# Fitting a minibinder to serine O-acetyltransferase

A surface that mixes oily side chains with exposed backbone poses a double problem. A binder must cover the nonpolar patches without crowding them, and replace the hydrogen bonds that polar groups lose when water leaves. Here a 76-residue minibinder faces such a site on serine O-acetyltransferase from Flavobacteriales. Every structure and binding effect described is a computed prediction, not a measurement.

Target sequence: MLFLSKLLYYLLKRPSLKKIQAFGKSPRIGDFCNFTFHHTAKVTIGEKLELRNHCSIRVEKDATLSIGNNVFMNNGCSVNCLEKIEIGENTLFGEGVKLYDHNHEYSSEKVERQKFKKAPIKIGKNCWLGSNVVVLKGVTIGDNSIVGANVTVYKDIPAHSVVVNKSESVIKSVFEFRRI

Starting binder: MEIISLDEFVRQFMRVIKEEGISAEEAKRKAEEVAKEDDPMGFALLFLAQLYDDGKTEEEQIKALRELMKNFSELR

This is the structural model for those sequences.
């Protein structure tokens, strides 16, 4: 229904022909989304990608981004790819999820502005990342995993996992209304 | 951060419900309050509370949660 309108929208948001070819069928892109793909980047995006508003996807020189089918990102998500990021099909991001496959290099005396340590991120299929989750470089999140809101993921998560800041405390805090 | 299996998450849910003597209606109400914050934990708890209301066993709840994960696109 909005195919021509969607094509014009991509062109007006300054997509290159390469950006248009990166997307699979039937994307739904909200307002104020920004796509910055370096001309040497390799970007493959599956069918039915849905981004709400204010999402940003940056793929830098020689970096690789792969997104599976039916991926959803809520408002304000940011994908910052300097080496390699993979996102499996059917994975859901809450608001403000951020992926960084890099970090500034530093010494005890300063942060290096122009140098980065990089390591790939892989997010499996059928994952659900809550609002404001941050995934750091080198992390693999296994298939069918849930990451609670406001978690910073700094190490690998096995498949079929639930990740929280404090799992039993959260469950108890929701259900301990009869304490007194 | 803590990492537990989906199975252990269900077991902890059932343990807390039984230890606190929480009715199915109360469990659903509390889970609904958490689910409004767009947190997958809240939605998962609401799903388990509904299964508890339906009389599902812990093992049945584990199977159901695993199946829900495979169909996440339908939550949209």
């Amino acid at each position: 229904m909005l195919f021509l309108s969607k094509l014009l929208y991509y062109l007006l948001k300054r997509p290159s022909l390469k950006k248009i070819q990166a997307f699979g069928k039937s994307p739904r892109i909200g307002d104020f989304c920004n796509f910055t793909f370096h001309h040497t980047a390799k970007v493959t995006i599956g069918e039915k990608l849905e981004l709400r508003n204010h999402c940003s996807i940056r793929v830098e020189k020689d970096a690789t981004l792969s997104i599976g089918n039916n991926v959803f990102m809520n408002n304000g998500c940011s994908v910052n790819c300097l080496e390699k990021i993979e996102i499996g099909e059917n994975t859901l991001f809450g608001e403000g999820v951020k992926l960084y496959d890099h970090n500034h290099e530093y010494s005890s005396e300063k942060v290096e502005r122009q140098k980065f340590k990089k390591a790939p991120i892989k997010i499996g299929k059928n994952c659900w990342l809550g609002s404001n989750v941050v995934v750091l470089k080198g992390v693999t999140i296994g298939d069918n995993s849930i990451v609670g809101a406001n978690v910073t993921v700094y190490k690998d998560i096995p498949a079929h996992s639930v990740v929280v800041n404090k799992s039993e405390s959260v469950i108890k805090s929701v259900f301990e209304f009869r304490r007194i | 951060m803590e990492i537990i299996s989906l199975d252990e998450f269900v077991r902890q849910f059932m343990r807390v419900i039984k230890e606190e003597g929480i009715s199915a209606e109360e469990a659903k109400r509390k889970a609904e309050e958490v689910a409004k914050e767009d947190d997958p934990m809240g939605f998962a708890l609401l799903f388990l509370a509904q299964l508890y209301d339906d009389g599902k066993t812990e093992e049945e709840q584990i199977k159901a949660l695993r199946e829900l994960m495979k169909n996440f696109s339908e939550l949209r």

Each round mutates the working design, meaning the best binder so far, and is judged against it.

## Round 1: F72V

Problem: Binder F72, in helix 4, rests on target L92, N126, C127 and W128. What happens when valine replaces the ring?

Solution: Predicted affinity rises sharply, and F72V enters the working design. V72 keeps all those partners except C127, suggesting that a compact nonpolar group fits this spot more comfortably.

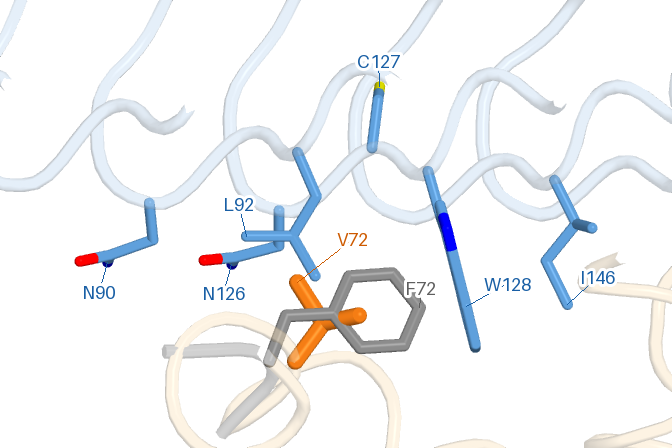
F72V, with the old side chain gray, the new one orange, and target residues including L92, N126 and W128 blue. Here and below, any dashes link polar atoms that lie close in one sampled model; the text follows the consensus of the predictions, so the two can differ.

## Round 2: R76L

Problem: The binder's terminal R76 forms a salt bridge with target E50, hydrogen-bonds to target N70 and touches target F72. How does leucine compare?

Solution: It brings a predicted loss, so R76 stays. Leucine lies against target F72 and L92, which probably does not repay the missing polar bonds.

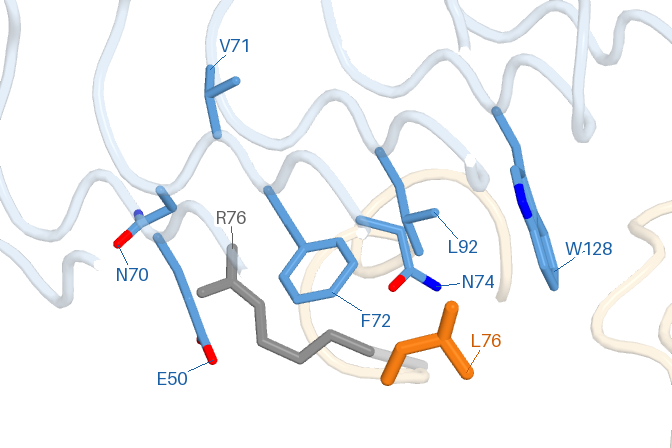
R76L beside target E50, N70, F72 and L92.

## Round 3: L6K

Problem: Binder L6, in helix 1, touches target I146 and H160 and shares a backbone hydrogen bond with the latter. What does lysine do here?

Solution: The variant is less likely to bind, by the model, and is set aside. K6 keeps those contacts and adds a hydrogen bond to the backbone of target N144, while binder M69 leaves target N144 and I146. Placing a charge against nonpolar surface may cost more than the bond returns.

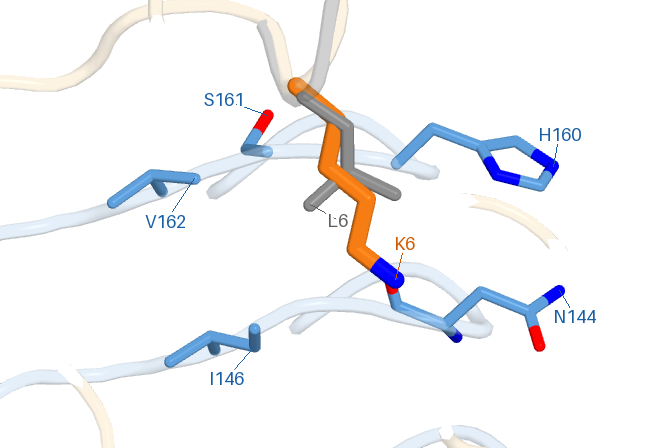
L6K near target N144, I146 and H160.

## Round 4: L6V and Q12H

Problem: In binder helix 1, L6 meets target I146 and H160, while Q12 grazes target S169 and I171. What follows from valine and histidine?

Solution: Predicted affinity is about level, and the working design stands. V6 loses target I146 but keeps H160, and H12 settles against target I171. The effects may cancel, or both may be small.

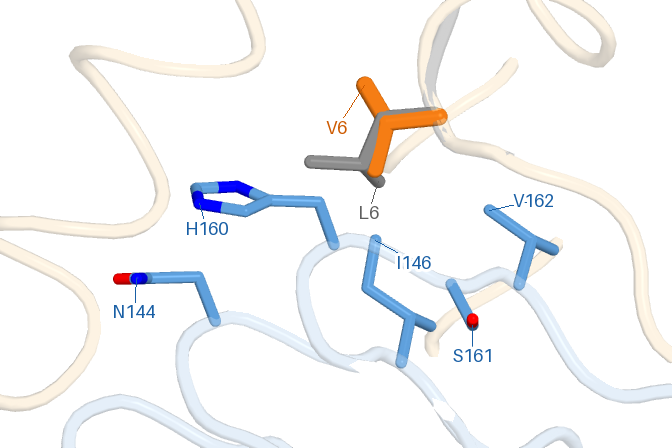
L6V with target I146, H160 and V162.

## Round 5: M1W and I4F

Problem: Binder M1 lies among target V151, V153, Y154, K155, I157 and V163, and binder strand residue I4 pairs its backbone with target V162. How do aromatic rings fare?

Solution: There is no clear predicted change, and neither is kept. W1 covers most of the same patch and hydrogen-bonds to the backbone of target T152. F4 keeps the pairing and touches target V164. This end seems to accept bulk without rewarding it.

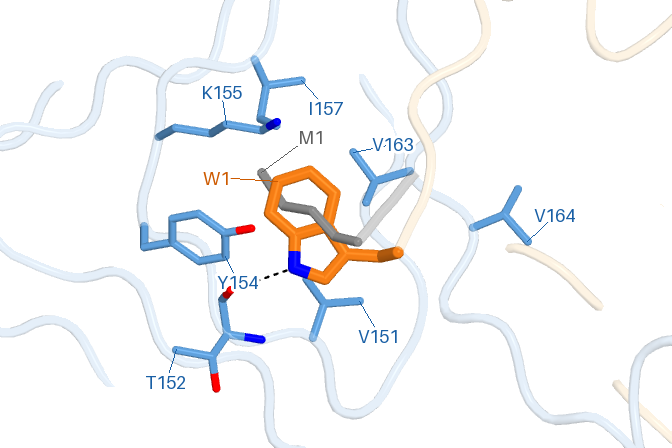
M1W among target V151, T152, Y154 and I157.

## Round 6: I3V and V72P

Problem: On the binder's strand, I3 contacts target I157 and V163, while binder V72 contacts target L92, N126 and W128. What do a shorter branch and a proline change?

Solution: Predicted affinity falls, and both are dropped. V3 retains its partners, but P72 trades target W128 for N90. Proline may also disturb helix 4, though the two mutations are not separated.

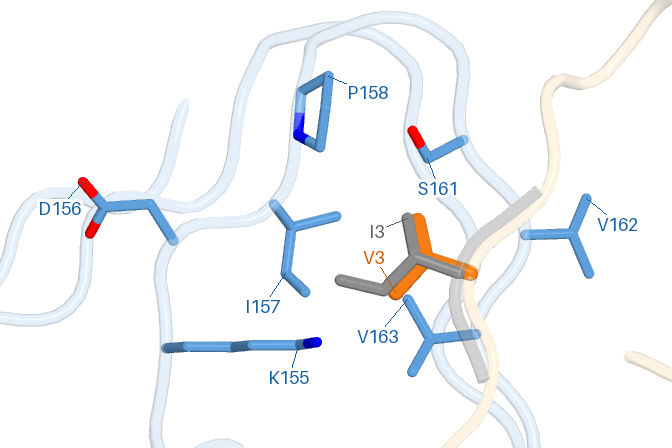
I3V next to target I157 and V163.

## Round 7: K30F and L75S

Problem: Binder K30, in helix 2, leans on target F175, and binder L75, in helix 4, on target W128. What if the first turns aromatic and the second polar?

Solution: A large predicted loss rules the pair out. F30 reaches target V174, F175 and R178, but S75 has no lasting contact, and binder L45 loses target V174. Uncovering the target's tryptophan is a plausible cause, though F30 may contribute.

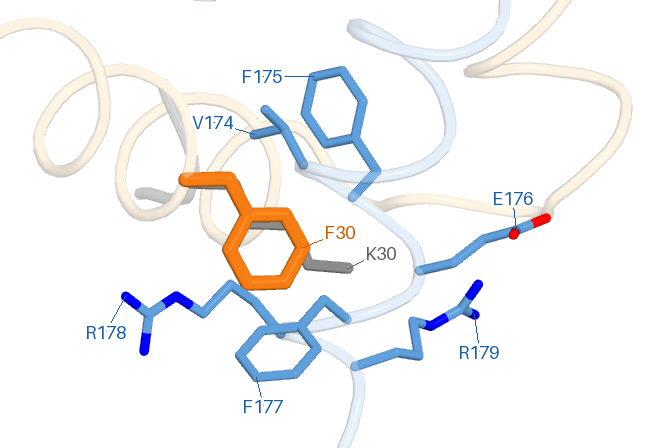
K30F facing target V174, F175 and R178.

## Round 8: D39E and K70E

Problem: Binder D39, in helix 3, touches target A149, while binder K70, in helix 4, only brushes target N126 and N144. What comes of glutamate at both?

Solution: The result is a predicted gain, and both join the working design. E39 reaches target W128, perhaps helped by its extra methylene, while E70 remains peripheral. Either mutation could be responsible.

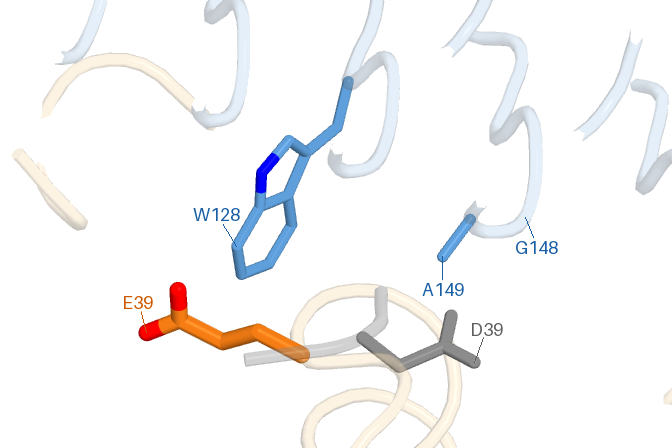
D39E with target W128, G148 and A149.

## Round 9: E70T

Problem: Binder E70 makes only glancing contact with target N126 and N144. Does its charge matter?

Solution: By the model, the variant is about as likely to bind, so E70 remains. Threonine is equally peripheral. The previous gain thus seems not to need a negative charge here, although removing lysine may have helped.

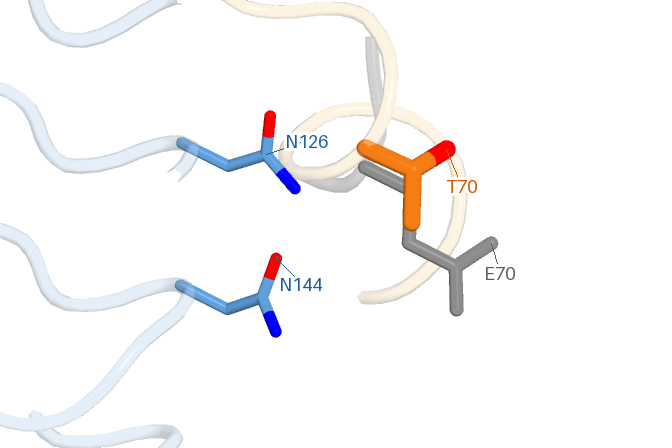
E70T near target N126 and N144.

## Round 10: E2T and E37W

Problem: Binder strand residue E2 pairs its backbone with target V164 and touches target S167. Binder E37, in helix 2, skims target A149. What happens without these acids?

Solution: Predicted affinity drops, and both glutamates stay. T2 keeps the pairing and hydrogen-bonds to the backbone of target S167, while W37 hardly engages the target. These contacts do not explain the loss.

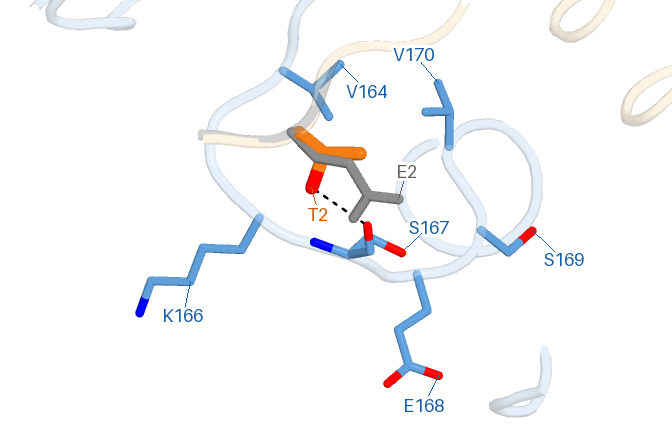
E2T alongside target V164, K166 and S167.

## Round 11: K30V and M69T

Problem: Binder K30 touches target F175, and binder M69, in helix 4, lies on target N144 and I146. How do shorter, branched residues compare?

Solution: They make binding less likely, by the model, and are not adopted. V30 meets target F175 and R178, and T69 keeps both partners while hydrogen-bonding to target N144. Elsewhere, packing on target V170, V174 and F177 is reduced. That may matter, as may the modest helix preference of both new residues.

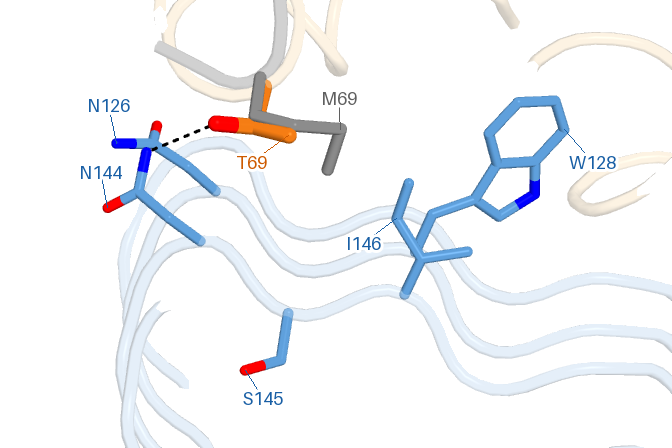
M69T against target N144, S145 and I146.

## Round 12: I3D

Problem: Binder I3 sits on target I157 and V163. What does aspartate do in its place?

Solution: Predicted affinity falls steeply, so I3 stays. The model finds no reliable placement for this binder, leaving its contacts unknown. A short, charged side chain probably suits neither the nonpolar patch nor the strand.

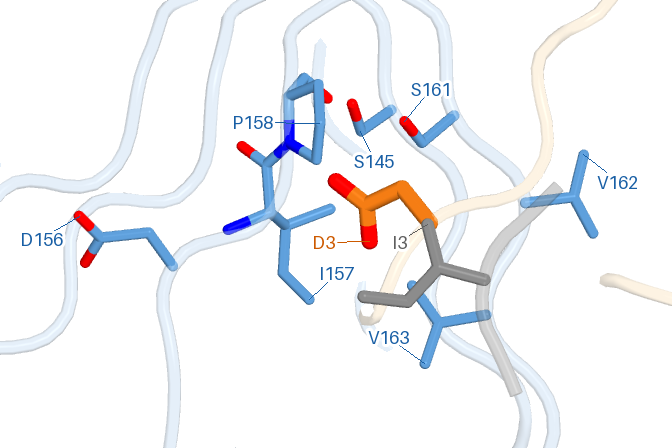
I3D, overlaid on the working design's pose, near target I157 and V163.

## Round 13: L6S and E20A

Problem: In binder helix 1, L6 covers target I146 and H160, while E20 scarcely reaches target F177. What follows when both shrink?

Solution: The pair gives a predicted loss and is discarded. S6 keeps the backbone bond to target H160 but loses the packing, and A20 stays marginal. Lost nonpolar contact at position 6 is the likelier cause.

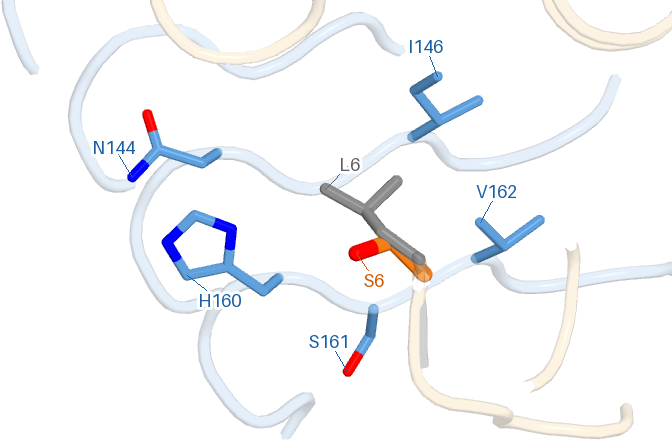
L6S beside target I146, H160 and V162.

## Round 14: Q12R and M41I

Problem: Binder Q12 now rests on target I171, and binder M41, in helix 3, on target V162 and V164. How do arginine and isoleucine fare?

Solution: Predicted affinity rises, and both are carried forward. R12 keeps target I171, I41 contacts target G148 and V164, and binder I4 and L6 now cover target V162. Closer packing around the target strand may explain the gain, but neither mutation is tested alone.

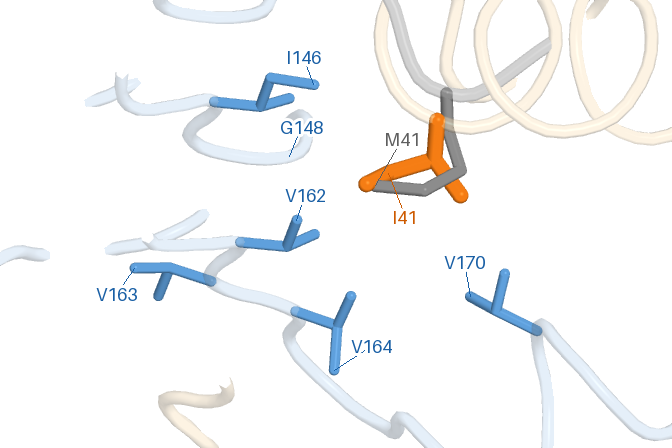
M41I among target G148, V162 and V164.

## Round 15: I22Y

Problem: Binder loop residue I22 touches target F175 and F177. What does another ring do there?

Solution: Predicted affinity holds roughly steady, and I22 is retained. Y22 touches only target F177, while target F175 also loses binder I17 but gains binder L45. Contact seems to be redistributed without net benefit.

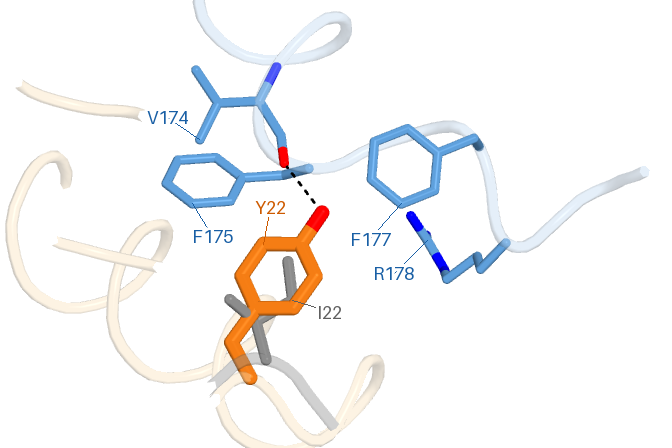
I22Y near target F175 and F177.

## Round 16: P40L and I41A

Problem: In binder helix 3, P40 lies on target W128 and G130, and I41 on target G148 and V164. What if one grows and the other shrinks?

Solution: Binding becomes far less likely, by the model, and neither is kept. L40 adds target L129 and I146, but A41 makes no sustained contact. Alanine may leave a gap, and replacing proline may reshape the start of the helix.

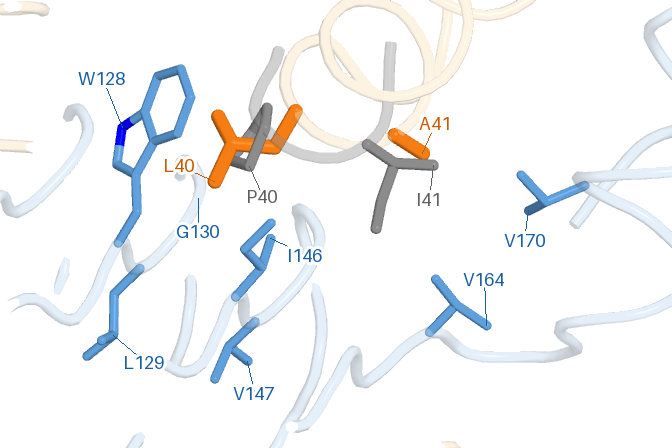
P40L and I41A with target W128, G130, I146 and V164.

## Round 17: V34Y and D38I

Problem: Binder V34, in helix 2, grazes target V170. Binder loop residue D38 touches target G148 and A149, hydrogen-bonding to the latter's backbone. What do tyrosine and isoleucine bring?

Solution: The predicted loss is large, and the working design is unchanged. Y34 reaches target V170 and V174, but I38 loses the hydrogen bond and nearly all contact. The loop may need its polar anchor, though crowding by tyrosine is also possible.

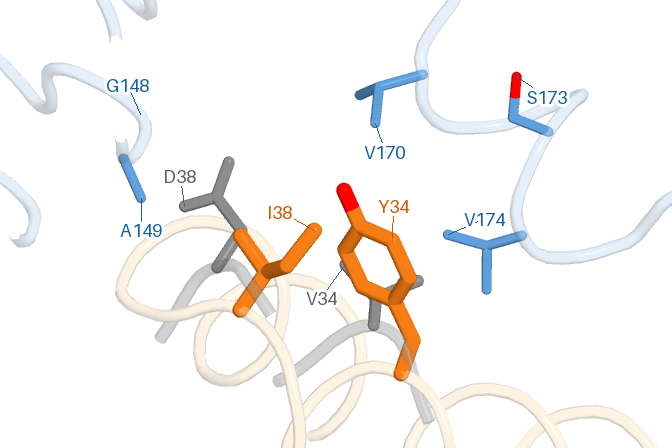
V34Y and D38I near target G148, A149, V170 and V174.

## Round 18: I3E and L45V

Problem: Binder I3 contacts target I157 and V163, and binder L45, in helix 3, contacts target V174. What happens with glutamate and valine?

Solution: Predicted affinity declines, and the pair is left out. Both keep their partners, and E3 adds target P158 and a hydrogen bond to target S161. As with I3D, charge on a nonpolar patch is a likely cost, although L45V may share it.

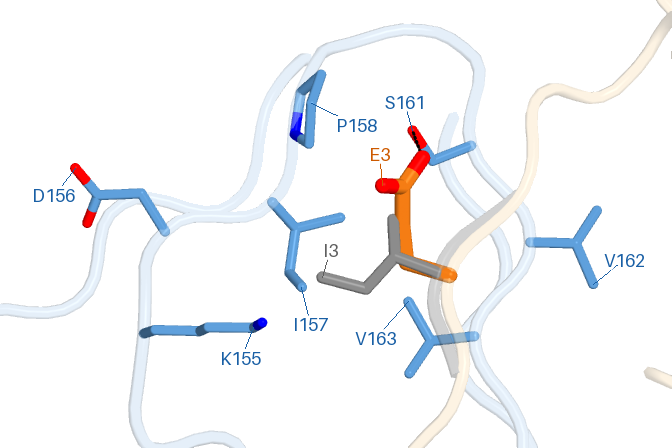
I3E beside target I157, P158, S161 and V163.

## What this target wants

The highest-ranked design carries Q12R, D39E, M41I, K70E and F72V. Its predicted affinity is far above that of the start, and its interface is modelled with confidence.

Final binder: MEIISLDEFVRRFMRVIKEEGISAEEAKRKAEEVAKEDEPIGFALLFLAQLYDDGKTEEEQIKALRELMENVSELR

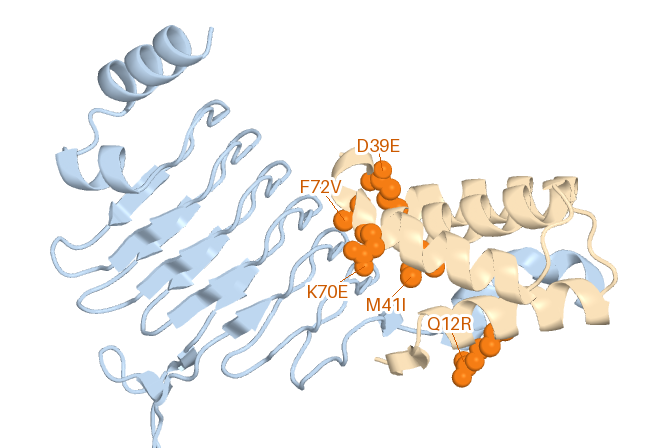
The final complex, with the target pale blue, the binder pale orange and side chains that differ from the start as orange spheres.

The predictions favor a binder strand whose positions 2 and 4 pair with the backbone of target V164 and V162, flanked by nonpolar side chains at binder positions 1, 3, 6 and 41. Around target W128, they favor compact valine over phenylalanine at binder position 72, the clearest single gain, with binder E39, P40, F43 and L75 also against the ring. Binder F13, V16, I17, I22 and L45 supply an oily face for the target's helix.

The preferred polar anchors are binder R76, at target E50 and N70, and probably binder D38, at the backbone of target A149. The predictions disfavor an acid at binder position 3 and lysine at 6. Paired mutations also caution against serine at 6 or 75, proline at 72, and leucine at 40 with alanine at 41. Added contacts alone do not ensure a predicted gain.